Target, a putative pre-16S rRNA nuclease from Candidatus Azambacteria: MKYLGIDYGEKRIGIAVSDDNGMIAFPHATIENISSTLAEIKKICDAEKPVQIVIGMPMLIGEVSPFMRTIRMFGDALARFVQIPVVYENEIFTTKMATRDGAKKNTLDQSSAALILQSWIDRNRKKE

Starting nanobody: EVQLVESGGGLVQAGGSLRLSCVASGIDIALAIMAWYRQPPGNERDWVATIFLDDTDYADSVKGRFTVSRDNAKNTLYLQMNSLEPEDTATYYCWDEQGGIWGQGTLVTVSS

Folding the sequences together gives this model.
């Protein structure tokens, strides 16, 4: 069973996909955040056929930000658009919250998506 | 080139209603994440409402009074504002969230 990970950014979106057994997350692609974004993700879902989408949520201590609201609105719409359930994974301790030290942005975005997805995989495997 | 042009602002008494319009070109608002913001005099811009596909979300201060909608054939975003209060006085802006594009704004003044 495959899973899809998403690192939602203002300008770019990182995509990760798990192996067929849902054990290991791999960087897959970085796409632009534009009006065609849902269609682009649908193409990836049609090809990879994930059973669960995991979207990173930058959970800050305190109030819900407008950006967090946008991520939730996007993820809820994506779930309906592709008919695949979406869950949100806390990013508070991911590499995306750490400083970027020279990595290319496209590579960093999809690598961040893989970290988000792997964190979710590891936590859900322990629940079994 | 993306352009957003707001209209429909004006002077209205408290309890009144206004409908704002935002005509878009260069993007298809049917597929975009579109929002309304407002800037009260001397203050920062505050989020009002967002629409994306069939989903809408509202700031708590306007829930039940304001409705965001769109007409895809006219590529136009709307904000219906009912039960207006003096605290709703602001310049209202249309926002293309993914493109980072603002309109020029339309002034709404609510008198007591």
């Amino acid at each position: 069973m495959k899973y899809l990970g998403i690192d939602y950014g203002e300008k770019r979106i990182g995509i990760a996909v798990s192996d067929d057994n849902g054990m290991i997350a791999f960087p897959h692609a970085t796409i632009e955040n534009i009006s065609s974004t849902l269609a682009e993700i649908k193409k990836i879902c049609d090809a990879e056929k994930p059973v669960q989408i995991v979207i990173g949520m930058p959970m800050l201590i305190g109030e819900v930000s407008p950006f967090m609201r946008t991520i939730r609105m996007f993820g809820d719409a994506l779930a309906r658009f592709v008919q695949i359930p979406v869950v949100y994974e806390n990013e508070i301790f991911t590499t995306k919250m750490a400083t970027r030290d020279g990595a290319k942005k496209n590579t960093l975005d999809q690598s961040s998506a893989a970290l988000i997805l792997q964190s979710w995989i590891d936590r859900n495997r322990k629940k079994e | 080139e993306v352009q957003l042009v707001e209209s429909g602002g004006g002077l209205v008494q408290a309890g009144g209603s206004l409908r704002l319009s935002c005509v878009a070109s260069g993007i298809d608002i049917a597929l975009a994440i579109m929002a309304w913001y407002r800037q009260p005099p001397g203050n920062e811009r505050d989020w009002v409402a967002t629409i994306f596909l069939d989903d809408t979300d509202y700031a708590d201060s306007v829930k039940g009074r304001f409705t965001v909608s769109r007409d895809n054939a006219k590529n136009t975003l709307y904000l219906q504002m009912n039960s207006l209060e003096p605290e709703d006085t602001a310049t209202y802006y249309c926002w293309d969230e993914q493109g980072g594009i603002w309109g020029q704004g339309t002034l709404v003044t609510v008198s007591s």

The site centers on a target helix carrying P66, R69, T70, M73, F74, A77 and R80, with helical L38 and loop residues N33 to S35 nearby. Numbering is sequential along each chain and follows no antibody scheme. All structures and binding effects here are computed, not measured, and may be mistaken.

In the starting design, the first baseline, binder F52 in CDR2 covers the hydrophobic patch of target L38, M73, F74 and A77, and binder T50 also meets M73. Binder D55 and D57 form salt bridges with target R80 and R69, respectively, and framework W47 lies against R69. From CDR3, E97 hydrogen-bonds to target T70, and Q98 to the N33 and I34 stretch.

Q98T is a large predicted loss. Binder Q98 rests against target N33 and I34, hydrogen-bonding to N33 and to the backbone of I34. With threonine, the model finds no reliable placement for the nanobody. The shorter, branched side chain probably cannot reach those partners.

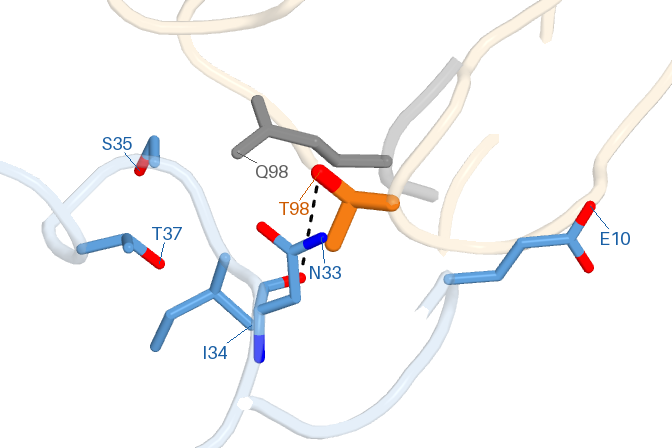
Q98T with target E10, N33, I34, S35 and T37, showing the old side chain in gray, the new one in orange and the target residues in blue. In every panel, a dashed line is a polar contact in that particular model; the text goes by what most predictions agree on, which may be fewer bonds.

With I33V, the modelled interface deteriorates sharply. Binder I33 in CDR1 only grazes target Y8 and T70, yet removing a methyl group leaves the binding orientation uncertain. Such light contacts do not explain so large an effect.

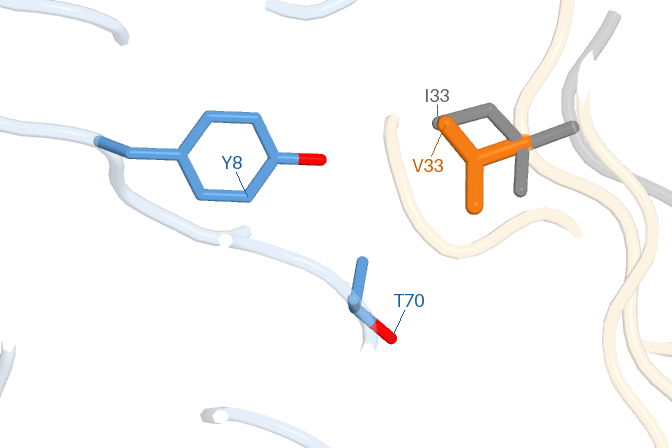
I33V with target Y8 and T70.

L53K+E97M+Q98N comes out far behind in the prediction. In the baseline, binder L53 brushes target L38 and A77, while E97 and Q98 supply the CDR3 hydrogen bonds. Methionine lacks the carboxylate that bonds to target T70, asparagine shortens the reach toward N33, and lysine brings charge near a nonpolar patch. Any of these could account for the poorly defined complex.

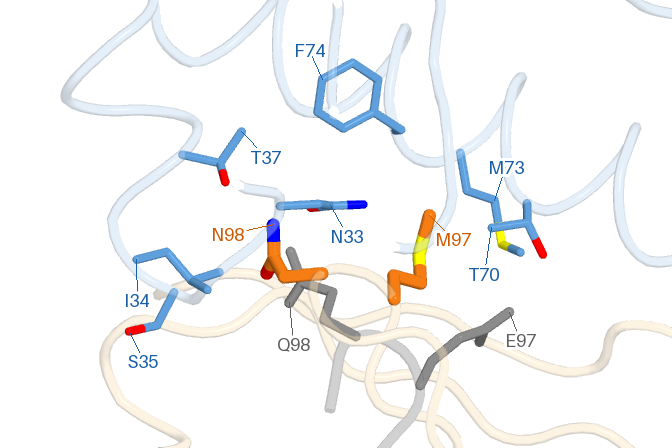
Q98N and E97M with target N33, I34, S35, T37, T70, M73 and F74.

T50I+E97Q+Q98Y is much less likely to bind, by the model. Isoleucine adds bulk where binder T50 meets target M73, glutamine neutralizes the partner of target T70, and tyrosine puts a ring where an amide bonds to the target loop. No dependable docking emerges, and the effects of the changes cannot be separated.

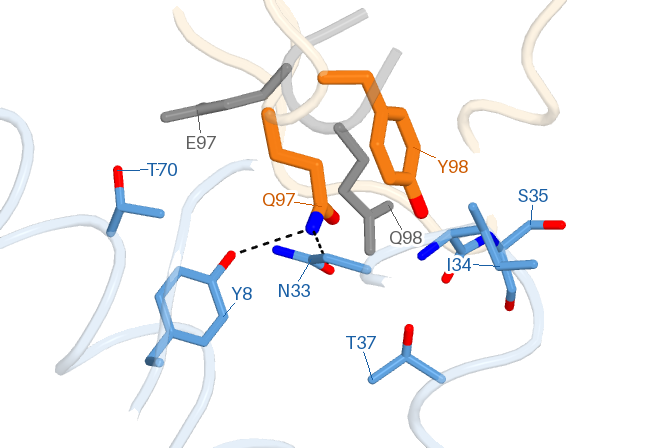
Q98Y and E97Q with target Y8, N33, I34, S35, T37 and T70.

D55E+D57Q+E97T is predicted to destabilize the complex severely. Binder position 55 keeps its charge for target R80, but position 57 loses the charge that pairs with R69, and threonine at 97 may fall short of target T70. Removing acidic partners of this helix is a plausible cause, though the new contacts are too uncertain to read.

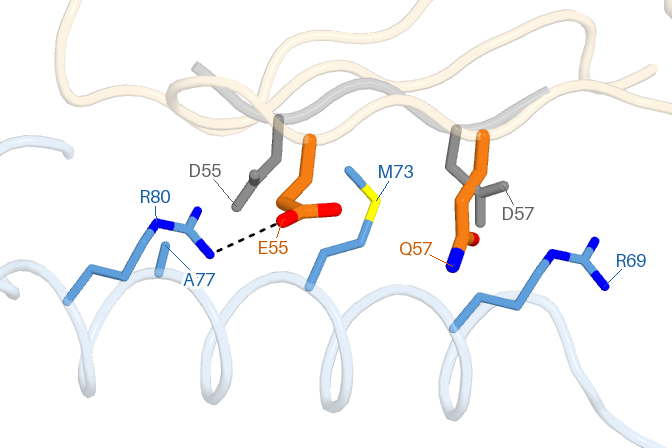
D57Q and D55E with target R69, M73, A77 and R80.

F52W brings a large predicted loss. The binder's phenylalanine fits against target L38, M73, F74 and A77, whereas the tryptophan variant has no settled position on the target. Both side chains are aromatic, so the trouble may lie in the size or shape of the indole ring.

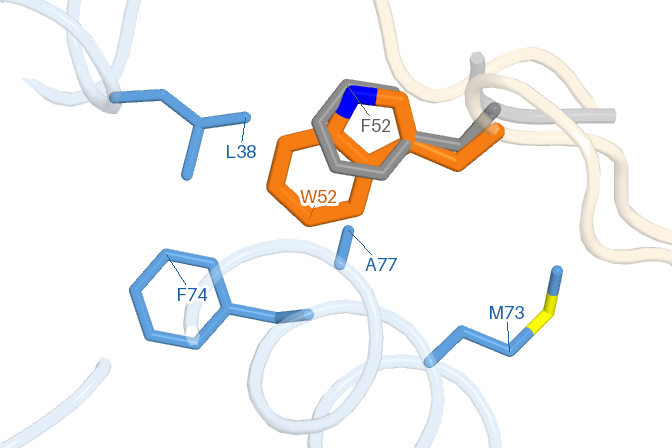
F52W with target L38, M73, F74 and A77.

L31I+Y58H+E97D falls far behind the starting design in the prediction. Binder L31 and Y58 make only glancing contact with target S35 and R69, respectively, while E97 hydrogen-bonds to T70. Shortening that acid is a natural suspect for the unreliable docking, but this variant does not isolate it.

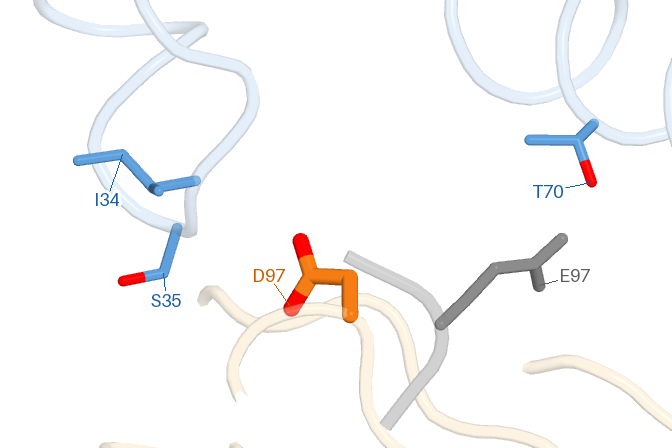
E97D, laid onto the baseline's pose, with target I34, S35 and T70.

With F52A, the modelled interface improves. Alanine keeps the contact with target M73 and gives up L38, F74 and A77. Elsewhere, binder I33 now presses against target F74 and binder L53 against target F81, while the salt bridge from binder D57 to R69 disappears. The smaller residue seems to let the nanobody settle differently, with its neighbors taking over the hydrophobic packing. This variant becomes the baseline.

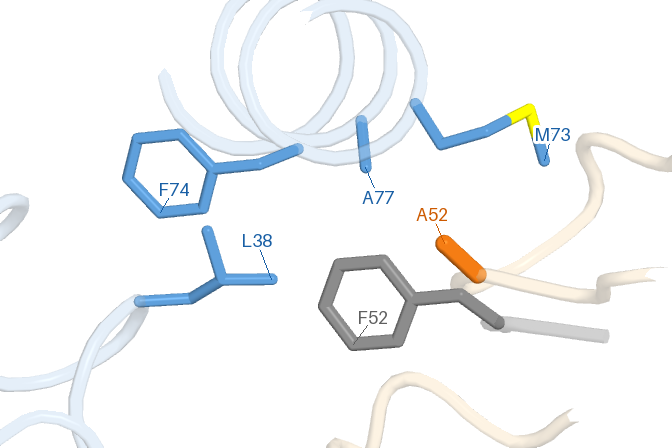
F52A with target L38, M73, F74 and A77.

L31Y+I33T+A52G makes binding much less likely, by the model. In the new baseline, binder I33 meets target F74, A52 meets M73, and L31 skims S35, L38 and F81. The variant cannot be placed with confidence. Threonine and glycine may remove needed nonpolar surface, or tyrosine may crowd the edge of the site.

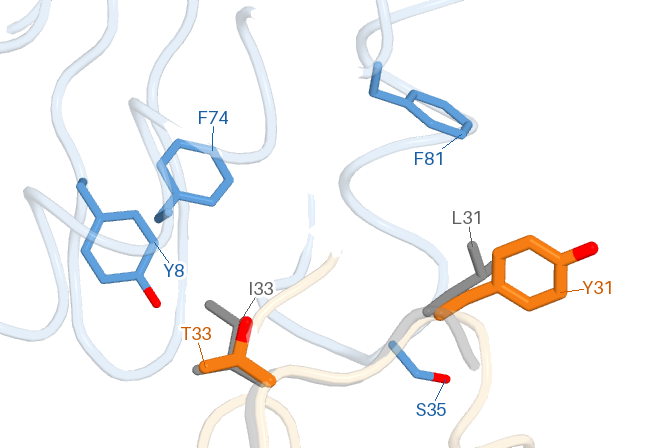
I33T and L31Y, laid onto the baseline's pose, with target Y8, S35, F74 and F81.

I51V is predicted to destabilize the complex greatly. Binder I51 has only a marginal contact with target M73, which does not explain why valine leaves the docking unresolved. The isoleucine might instead support the shape of CDR2 from within the nanobody.

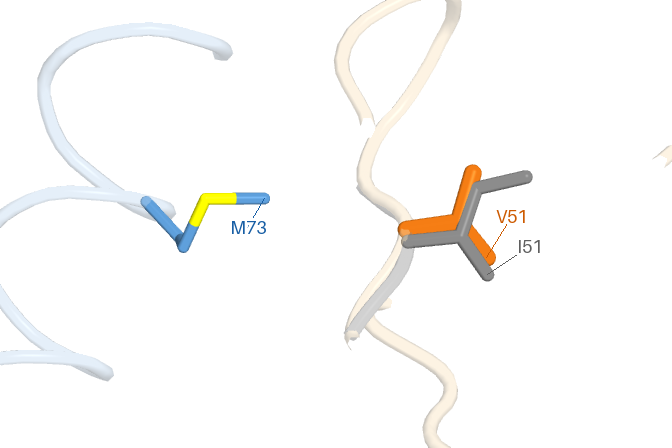
I51V with target M73.

G100H is a predicted gain. Glycine at this CDR3 position has no consistent contact, whereas histidine lies against target E10, and binder I27 also gains a contact with target S35. A polar ring next to an acidic loop residue plausibly extends the interface. The change joins F52A in the baseline.

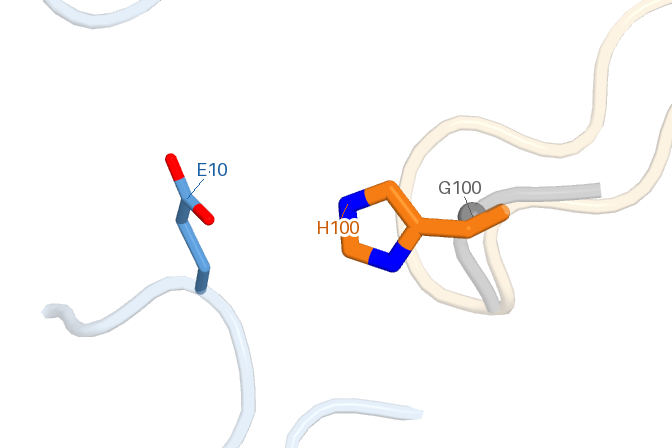
G100H with target E10.

M34I comes out behind in the prediction. Neither methionine nor isoleucine at this CDR1 position holds a contact with the target, so the interface offers no explanation. The baseline keeps M34.

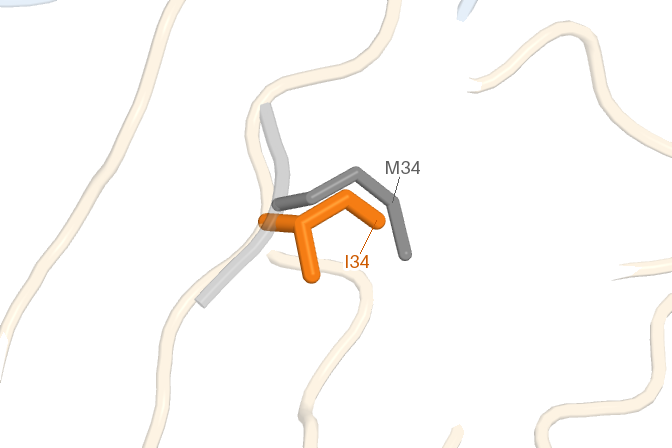
M34I, with no target residue close enough to be drawn.

With D28Y, the modelled interface deteriorates. Both the binder's aspartate and the tyrosine replacing it just brush target S35. The ring adds no real packing, and the contacts leave the decline unexplained.

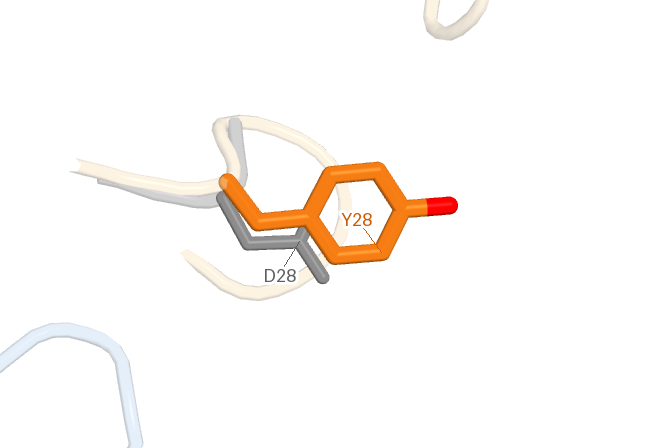
D28Y, with no target residue close enough to be drawn.

L31S+M34I+D54E produces a large predicted loss. In the current baseline, binder L31 sits against target F81 and binder D54 forms a salt bridge with target R80. The variant has no trustworthy binding geometry. Glutamate preserves the charge, serine removes hydrophobic surface, and M34I is already unfavorable alone, so more than one change may contribute.

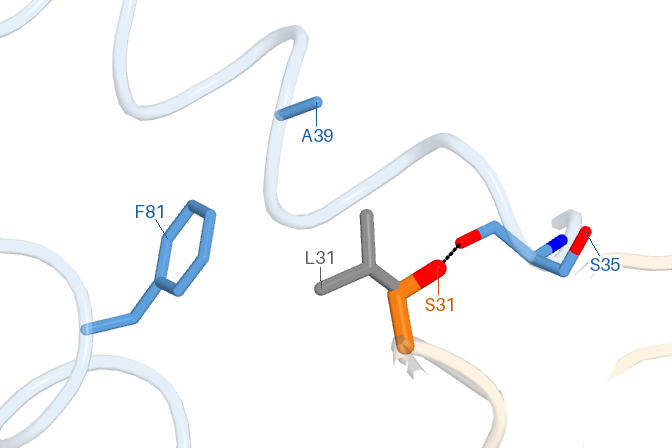
L31S with target S35, A39 and F81.

L31S alone is also far less likely to bind, by the model. A small polar side chain presumably cannot replace the binder's leucine against the ring of target F81, and the docking again becomes uncertain. This change could be enough to account for the preceding result.

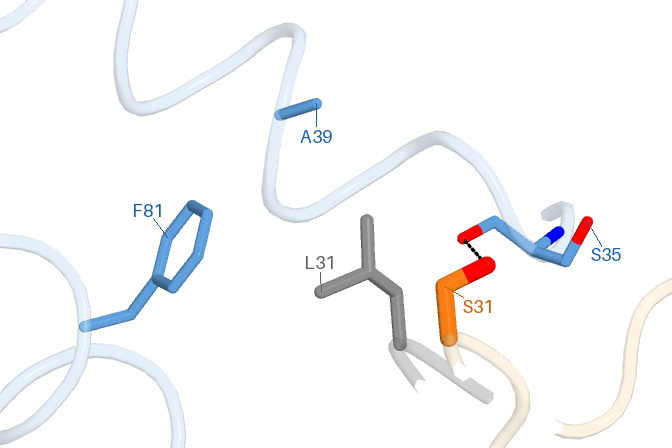
L31S with target S35, A39 and F81.

E97D on its own lands far behind the baseline in the prediction. Binder E97 both leans on target T70 and hydrogen-bonds to it, while aspartate yields no well-defined complex. The charge is the same, which suggests that this position depends on the extra reach of glutamate.

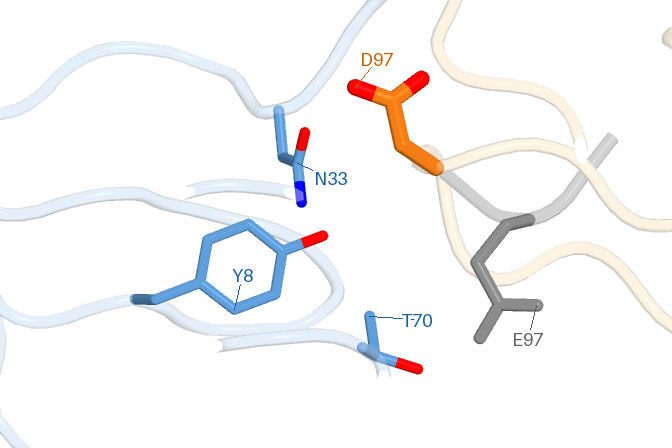
E97D with target Y8, N33 and T70.

I29V+A52F+D54E is predicted to stabilize the complex. Binder F52 again spans target L38, M73, F74 and A77, where alanine reaches only M73. E54 keeps the salt bridge to target R80, and position 29 has no lasting contact before or after. Binder W47 gains target P66, D55 gains M73, and D57 recovers its salt bridge with R69. Meanwhile, binder I27, L31 and I33 lose their packing against target S35, F81 and F74, respectively.

The interface thus appears to shift from CDR1 toward CDR2. Since removing F52 is favorable in the starting design, its value may depend on the surrounding residues, and no single change can take the credit here. All three are carried forward.

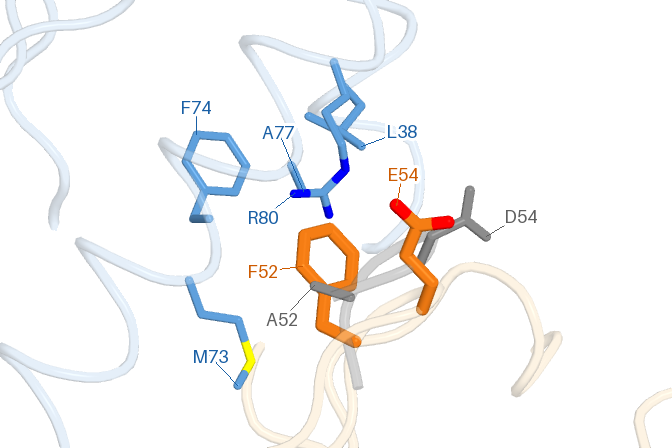
A52F and D54E with target L38, M73, F74, A77 and R80.

The best design overall is the start with I29V+D54E+G100H: EVQLVESGGGLVQAGGSLRLSCVASGIDVALAIMAWYRQPPGNERDWVATIFLEDTDYADSVKGRFTVSRDNAKNTLYLQMNSLEPEDTATYYCWDEQGHIWGQGTLVTVSS

It comes out far ahead of the start in the prediction, although confidence in its modelled interface is only moderate.

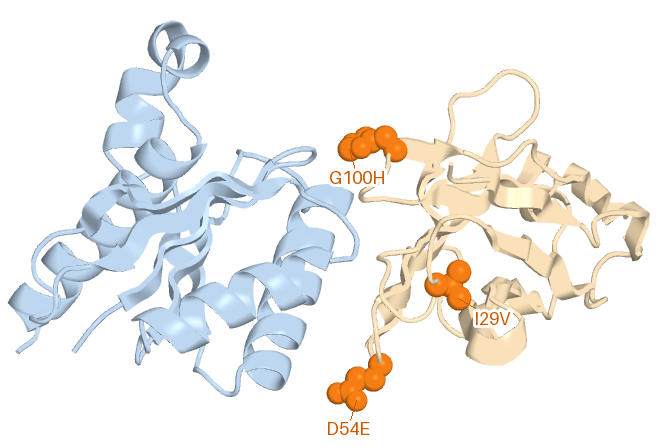
The whole final complex, with the target in pale blue, the binder in pale orange and the side chains that differ from the start as orange spheres.

The predictions favor a binder with a nonpolar center flanked by acids. Binder F52 covers target L38, M73, F74 and A77, supported by T50 on M73, I33 on T70, and W47 on P66 and R69. Alanine at 52 is also accommodated, with different packing around it. Binder E54 and D55 pair with target R80, and D57 pairs with R69. Binder K63 places a like charge near R69, a possible liability that remains untested. In CDR3, the model prefers long polar side chains, with E97 reaching target T70 and Q98 reaching N33 and the I34 backbone, along with a histidine at 100 against target E10 and K11.

The predictions disfavor shortening binder E97 or Q98, enlarging F52 to tryptophan, and putting serine at 31 where leucine meets target F81. They also disfavor D28Y, I33V, M34I and I51V, so a binder residue with little or no target contact is not necessarily free to change.